Interviewer: How does a small helical protein grip a sheet where exposed aromatic rings lie among charged and polar side chains? That is the problem posed by this single-stranded DNA-binding protein from Bacteroidota.

The target sequence is: MSTSVKNRVQLEGNVGKNPEVKVFENNNKVANFTVATSEYKKNKAGEFITETTWHNISAWGKQAEIAEKTLVKGSRVSIDGKITNRTYTDKEGNKRYFTEIVANEVTLIAKKKKLRRNINFSHGSASSPRAPTPRHGEIY

The starting minibinder, 63 residues long, is: SMYSLEELKAMLAEVKPVMEEVERRISRAGGSAELPGLRDAYNMLFFERVILREMIAEEEAAQ

Backbone model:
């Protein structure tokens, strides 16, 4: 049975920490980093809150070179890639799922020289905060 | 806790030699048909290591 399935993700966000780059013999190169994406929404109390999601990004070859040369902590980046899902079972039998994006294209979004003042939103308690994914923008 | 600190450290210690072997194979692959699978394995091991390090840090802080 043959079914055409597209596996494509596009996201835009901010790099968590300088990409970790490994250079192998035979010109193989990898860059591993995280990207934060934020969603603006209104909670039940009428307060505007920001929800942040962290994404694991891997780039190889030319895209690793681009990441190495153009991205630092805080860089605004556009990622076009594919999703991979990883699963492991912890000691208590709970499955843990980790999503990784393998980048087909890494694009630095040009920095603006001056940031406009945004309306500040209070960081009220979210009524149903999710448990954070066990990863940090500064740790790879 | 789902894993003891010693179990987590043992799991992390097991990642190192597997990751080193994957790294060696990537260095020798030179564009072979094995390379996509080796890249996937490297990426998986990299982020597995990140997760284990985080779990170890949390377990140590709880003691």
């Amino acid at each position: 049975m043959s079914t055409s399935v597209k596996n494509r993700v596009q996201l835009e966000g901010n790099v968590g920490k300088n990409p970790e780059v490994k250079v192998f013999e035979n010109n193989n190169k990898v860059a591993n980093f995280t990207v934060a994406t934020s969603e603006y929404k209104k909670n039940k109390a009428g307060e505007f809150i920001t929800e942040t999601t962290w994404h694991n990004i891997s780039a190889w070859g030319k895209q690793a070179e681009i990441a190495e040369k153009t991205l630092v902590k805080g860089s605004r980046v556009s990622i076009d890639g594919k999703i991979t899902n990883r699963t492991y079972t912890d000691k208590e039998g709970n499955k843990r799922y980790f999503t990784e994006i393998v980048a087909n294209e890494v694009t630095l979004i040009a920095k603006k020289k001056k940031l406009r003042r945004n309306i500040n939103f209070s960081h009220g308690s979210a009524s149903s905060p999710r448990a954070p994914t066990p990863r940090h923008g500064e740790i790879y | 806790s789902m894993y003891s600190l010693e179990e987590l450290k043992a799991m992390l210690a097991e990642v190192k030699p597997v990751m080193e072997e994957v790294e060696r194979r990537i260095s020798r692959a030179g564009g072979s048909a094995e390379l996509p699978g080796l890249r996937d394995a490297y990426n998986m091991l990299f982020f597995e290591r990140v997760i284990l390090r985080e779990m170890i840090a949390e377990e140590e802080a709880a003691q």

Designer: It has to suit both kinds of chemistry at once. Every structure and binding effect here is computed, not measured.

Interviewer: Each variant is compared with the working design, the best so far. What does F46Q do in the binder's second helix?

Designer: Predicted affinity falls. F46 lies against the target's E20 and N32, and glutamine may cover them less well. The variant has no reliable pose, so that is an inference.

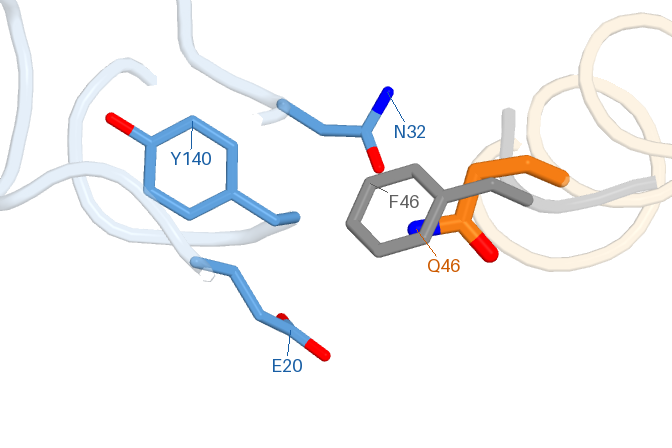
F46Q overlaid on the earlier pose near target E20 and N32, with the old side chain gray, the new one orange and target residues blue. These views use one predicted model apiece and draw its polar contacts as dashes; the text goes by what most predictions agree on, which may be fewer bonds.

Interviewer: And R39W?

Designer: It ranks lower. R39 hydrogen-bonds to target N28 and rests on W60. Tryptophan may forfeit that bond or fit poorly, though its placement is uncertain.

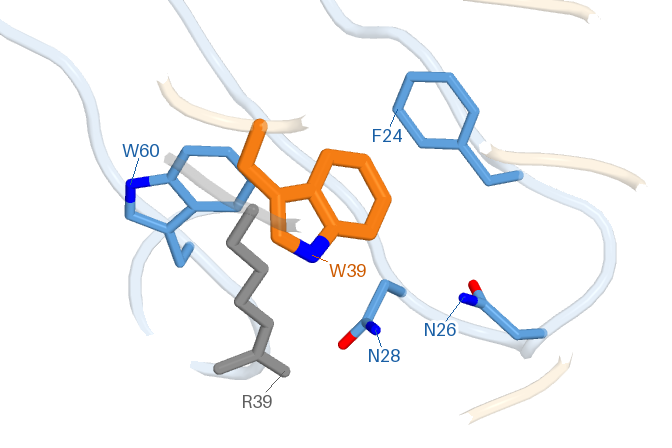
R39W beside target F24, N28 and W60.

Interviewer: What about Y42F with F46K?

Designer: The pair is computed to be unfavorable. Y42 normally sits against target F24, V30 and W60. Its hydroxyl and the F46 ring disappear together, and without a dependable pose I can't separate their effects.

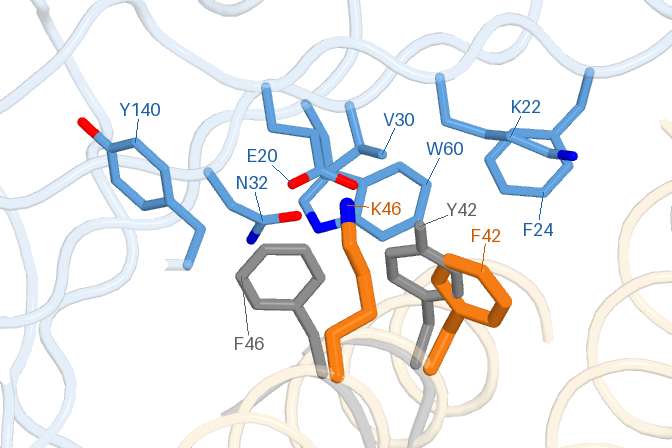
Y42F and F46K overlaid on the earlier pose, near target E20, F24, V30, N32 and W60.

Interviewer: How does F46L fare?

Designer: Computed binding goes down, and the pose is again uncertain. Since neither leucine nor glutamine replaces phenylalanine, the target's E20 and N32 may prefer a broad, flat ring to hydrophobicity alone.

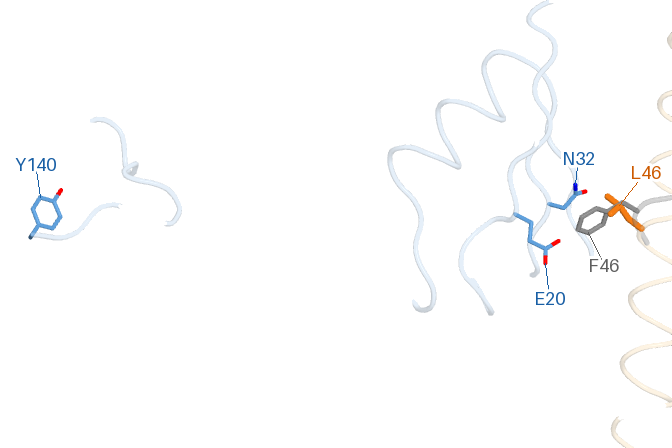
F46L beside target E20 and N32.

Interviewer: What happens with E23S and M55L?

Designer: That variant is predicted to bind more weakly. E23, in the first helix, touches target F24 and forms a salt bridge with K22, while M55 only grazes target Y88. Losing the charge pair is a plausible cause, but no clear pose confirms it.

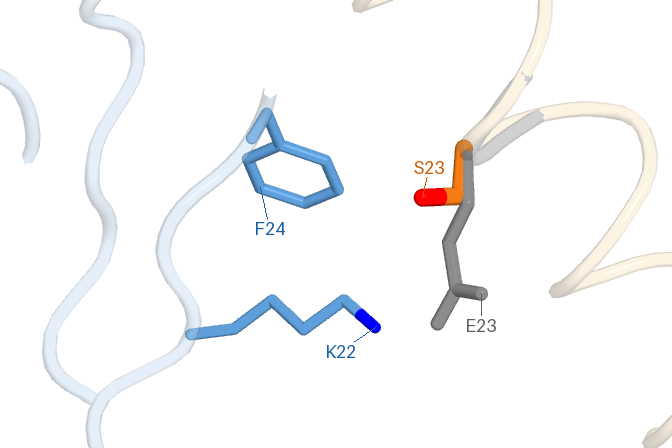
E23S overlaid on the earlier pose, near target K22 and F24.

Interviewer: And A41D?

Designer: Predicted affinity rises sharply, and this becomes the working design. Alanine has no stable contact, whereas aspartate forms a salt bridge with target R86. The binder also shifts: N43 gains a hydrogen bond to target N32, and M44 meets target F98. These gains apparently outweigh two costs at target E100, which loses contact with F47 and now has the binder's like-charged D40 nearby.

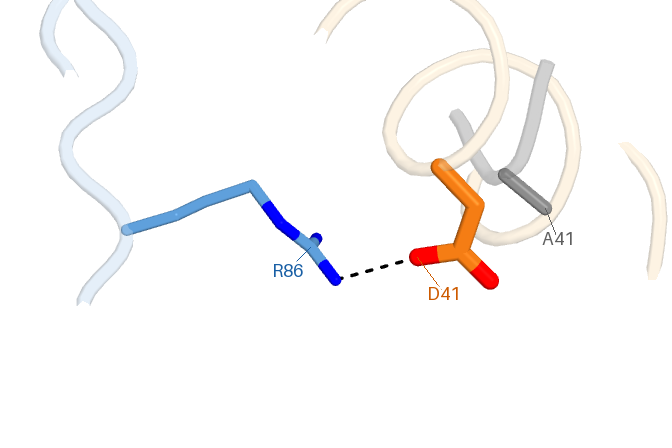
A41D beside target R86.

Interviewer: From there, what do E14A and A33G do?

Designer: They rank lower. E14 loses its salt bridge with target K91, and E48 its hydrogen bond to target Y88. Binder position 33 makes no lasting contact either way, although glycine could loosen its loop.

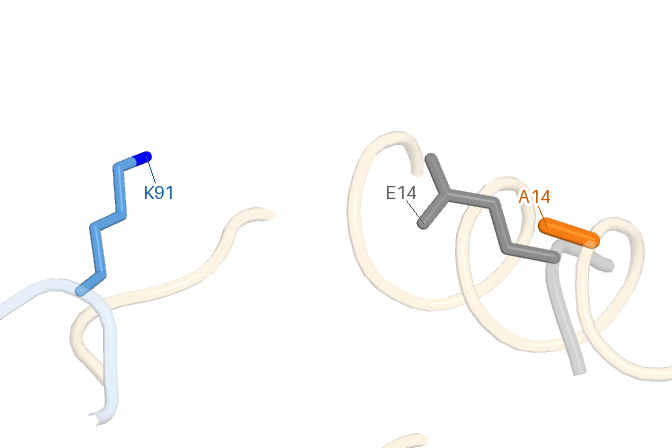
E14A beside target K91.

Interviewer: What about D41A with F46R?

Designer: Computed binding drops steeply, leaving no trustworthy pose. The variant removes both the bridge to target R86 and the ring against E20 and N32. The single changes at these positions suggest that both losses matter.

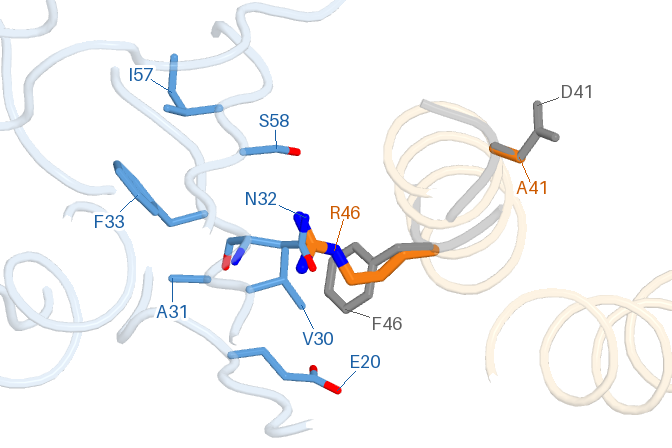
F46R and D41A overlaid on the earlier pose, with target E20, V30 and N32.

Interviewer: And E7Q with I51D?

Designer: This pair is computed to be favorable, and both changes carry forward. In the shifted pose, E7 lies near target E92, so neutral glutamine probably relieves repulsion, though it makes no steady contact. I51 no longer has a regular partner, while aspartate brushes target R96 and F98, bringing a negative charge toward arginine. Either change could be responsible.

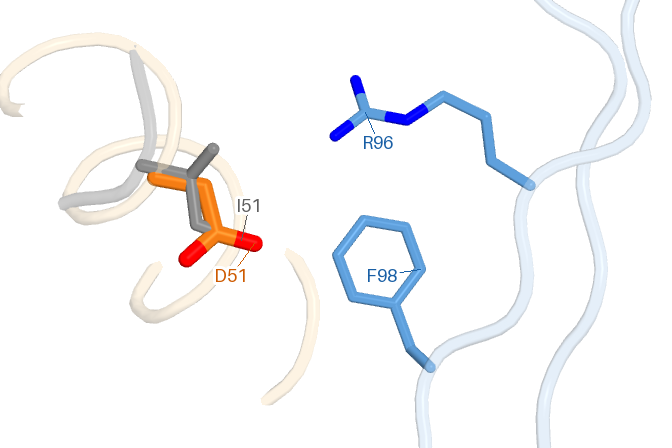
I51D beside target R96 and F98.

Interviewer: How do N43F and M44Y fare?

Designer: They are predicted to bind far more weakly. N43 hydrogen-bonds to target N32, S58 and W60, which a phenylalanine side chain cannot do. M44 fits against target R86 and F98, where tyrosine may be too rigid. The variant can't be placed reliably, so the blame stays unassigned.

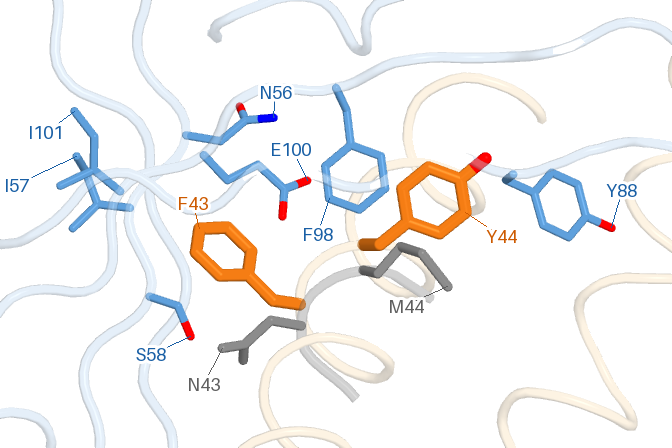
N43F and M44Y among target S58, Y88, F98 and E100.

Interviewer: What about I26L and S27N?

Designer: Predicted affinity is essentially unchanged, so neither is kept. Leucine retains target F24 and picks up W60 in place of N28. Where serine only skims the target, asparagine touches F24 and hydrogen-bonds to the E25 backbone, and the backbone bond to target N26 passes from binder position 26 to 27. It looks like an even trade.

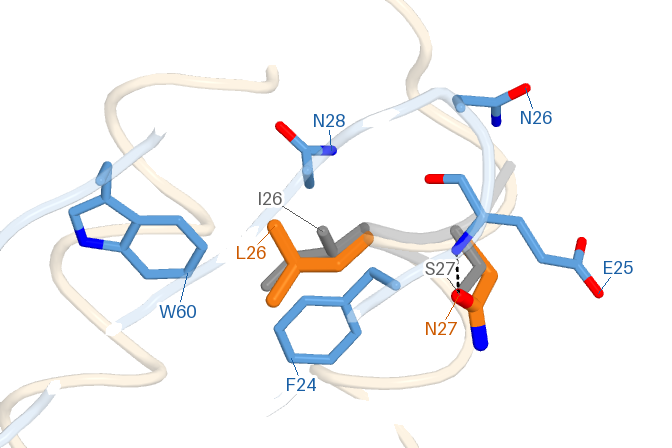
I26L and S27N near target F24, E25, N26 and W60.

Interviewer: And R39M with F47W?

Designer: Computed binding goes up, and both join the working design. Methionine keeps arginine's contact with target W60 but gives up the bond to N28. Tryptophan, like phenylalanine, covers target N32, F33 and N56. It leaves I57, reaches T34 and hydrogen-bonds to E100. A larger ring with a donor seems suited to this polar patch, though M39 may contribute too.

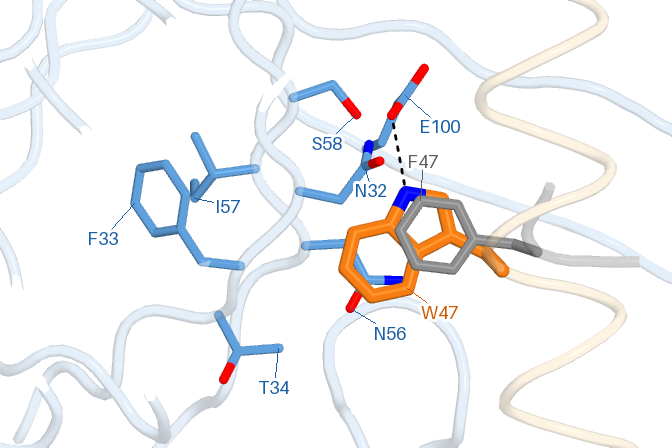
F47W among target N32, F33, T34, N56 and E100.

Interviewer: What do Y42S and E58D do?

Designer: The variant ranks far lower. Tyrosine spans target K22, F24, V30 and W60, while serine reaches only W60. The bond from W47 to target E100 also goes. Binder position 58 has no steady contact before or after, so the missing ring is the likelier cause.

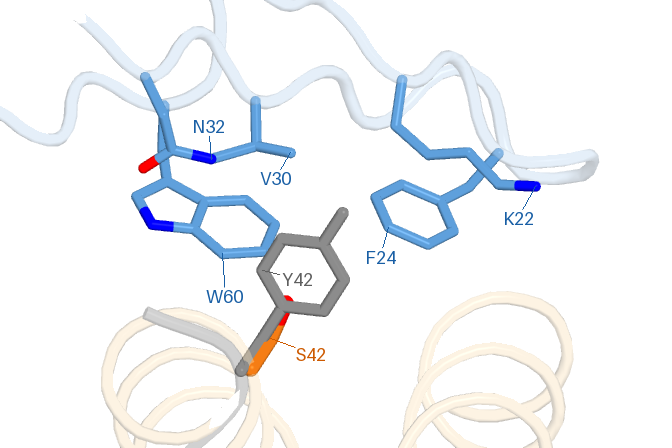
Y42S near target K22, F24, V30 and W60.

Interviewer: And M2P?

Designer: Computed binding holds about level, and M2 stays. Methionine rests against target N94 and proline hardly reaches it, which suggests this loop contact is worth little.

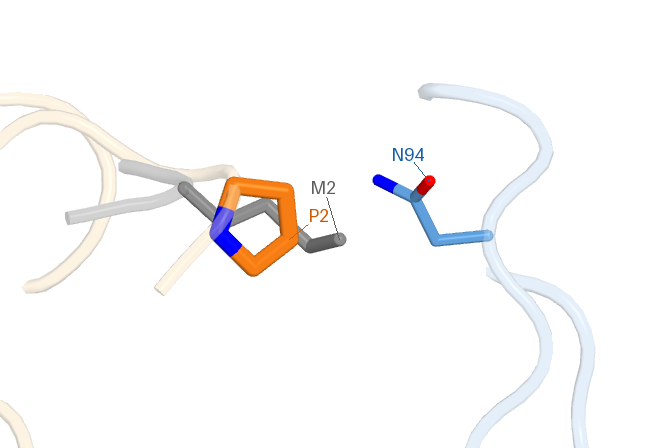
M2P beside target N94.

Interviewer: How about I26V with M55W?

Designer: Predicted affinity falls. Valine preserves the contact with target F24 and the backbone bond to N26, while tryptophan loses only methionine's faint touch on target R96. Those local contacts explain little. The pose shifts, however, and packing is lost between M2 and target N94, W47 and target E100, and E48 and target F98. Either change might drive that.

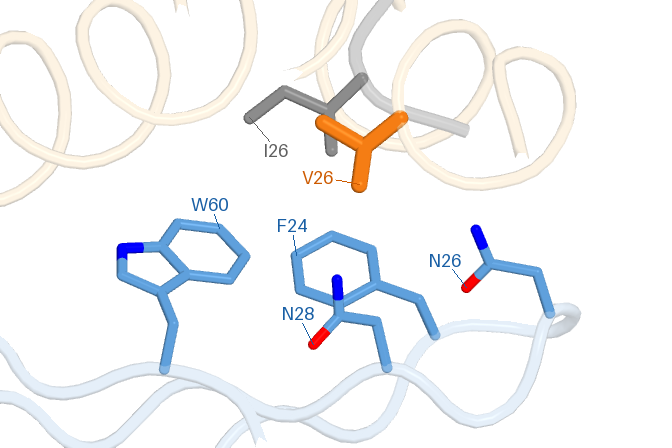
I26V near target F24 and N26.

Interviewer: What happens with W47F and E54A?

Designer: Together they are computed to be unfavorable. Phenylalanine regains target I57 but loses T34 and the hydrogen bond to E100. Binder position 54 has no stable partner in either form, so this supports tryptophan at 47 without isolating its effect.

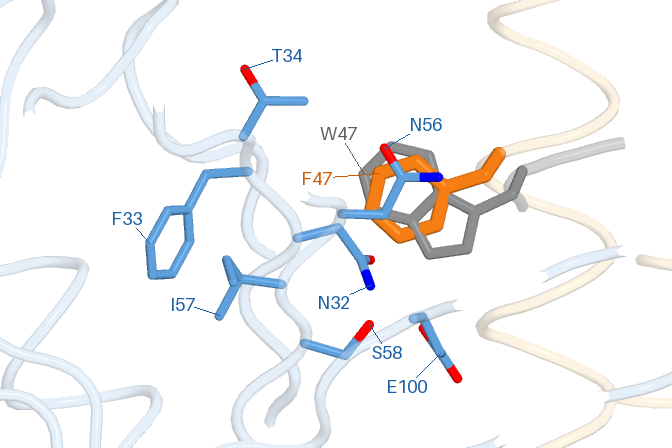
W47F among target T34, N56, I57 and E100.

Interviewer: And E48D with E54V?

Designer: The ranking barely moves, and neither is adopted. Aspartate keeps glutamate's salt bridge to target R96 and contact with F98, adding a hydrogen bond to Y88. Valine newly touches target I139. Losses elsewhere may offset this, including the bond from Y3 to target D90 and the bridge from R49 to target E20.

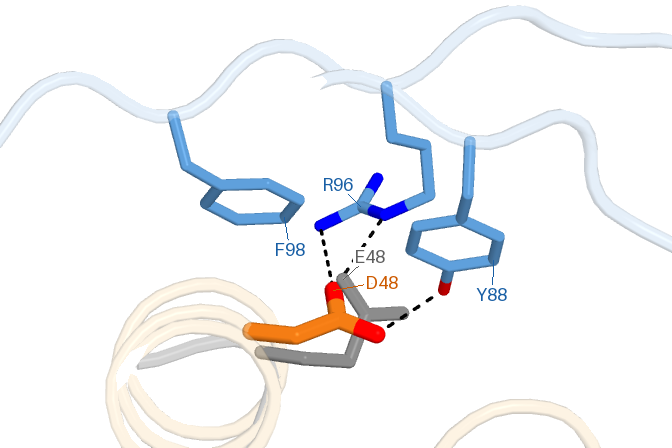
E48D beside target Y88, R96 and F98.

Interviewer: Which design comes out best overall?

Designer: The one carrying E7Q, R39M, A41D, F47W and I51D. It is predicted to bind far more tightly than the start, with a confidently modelled interface.

Its sequence is: SMYSLEQLKAMLAEVKPVMEEVERRISRAGGSAELPGLMDDYNMLFWERVDLREMIAEEEAAQ

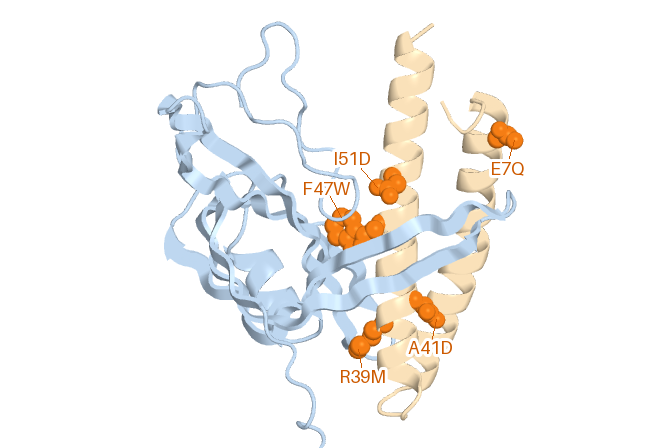
The final complex, with the target pale blue, the binder pale orange and side chains that differ from the start as orange spheres.

Interviewer: So what does this target want from a binder?

Designer: The predictions favor a second helix that lays rings across the target's sheet: Y42 on F24, V30 and W60, F46 on E20 and N32, and W47 reaching T34 and E100. Among them, they favor a small polar N43 bonding to target S58, W60 and E100. Flexible methionines fit at binder positions 39 and 44.

Around that center, they favor acids facing the target's bases. D41 with target R86 has the clearest support. E14 pairs with target K91, E23 with target K22, and in the final model both E48 and D51 pair with target R96. A neutral residue at binder position 7 may help near target E92.

They argue against removing the central rings or breaking those charge pairs, and variants with new aromatic bulk at binder positions 39, 43, 44 or 55 rank lower, though only 39 is changed that way alone.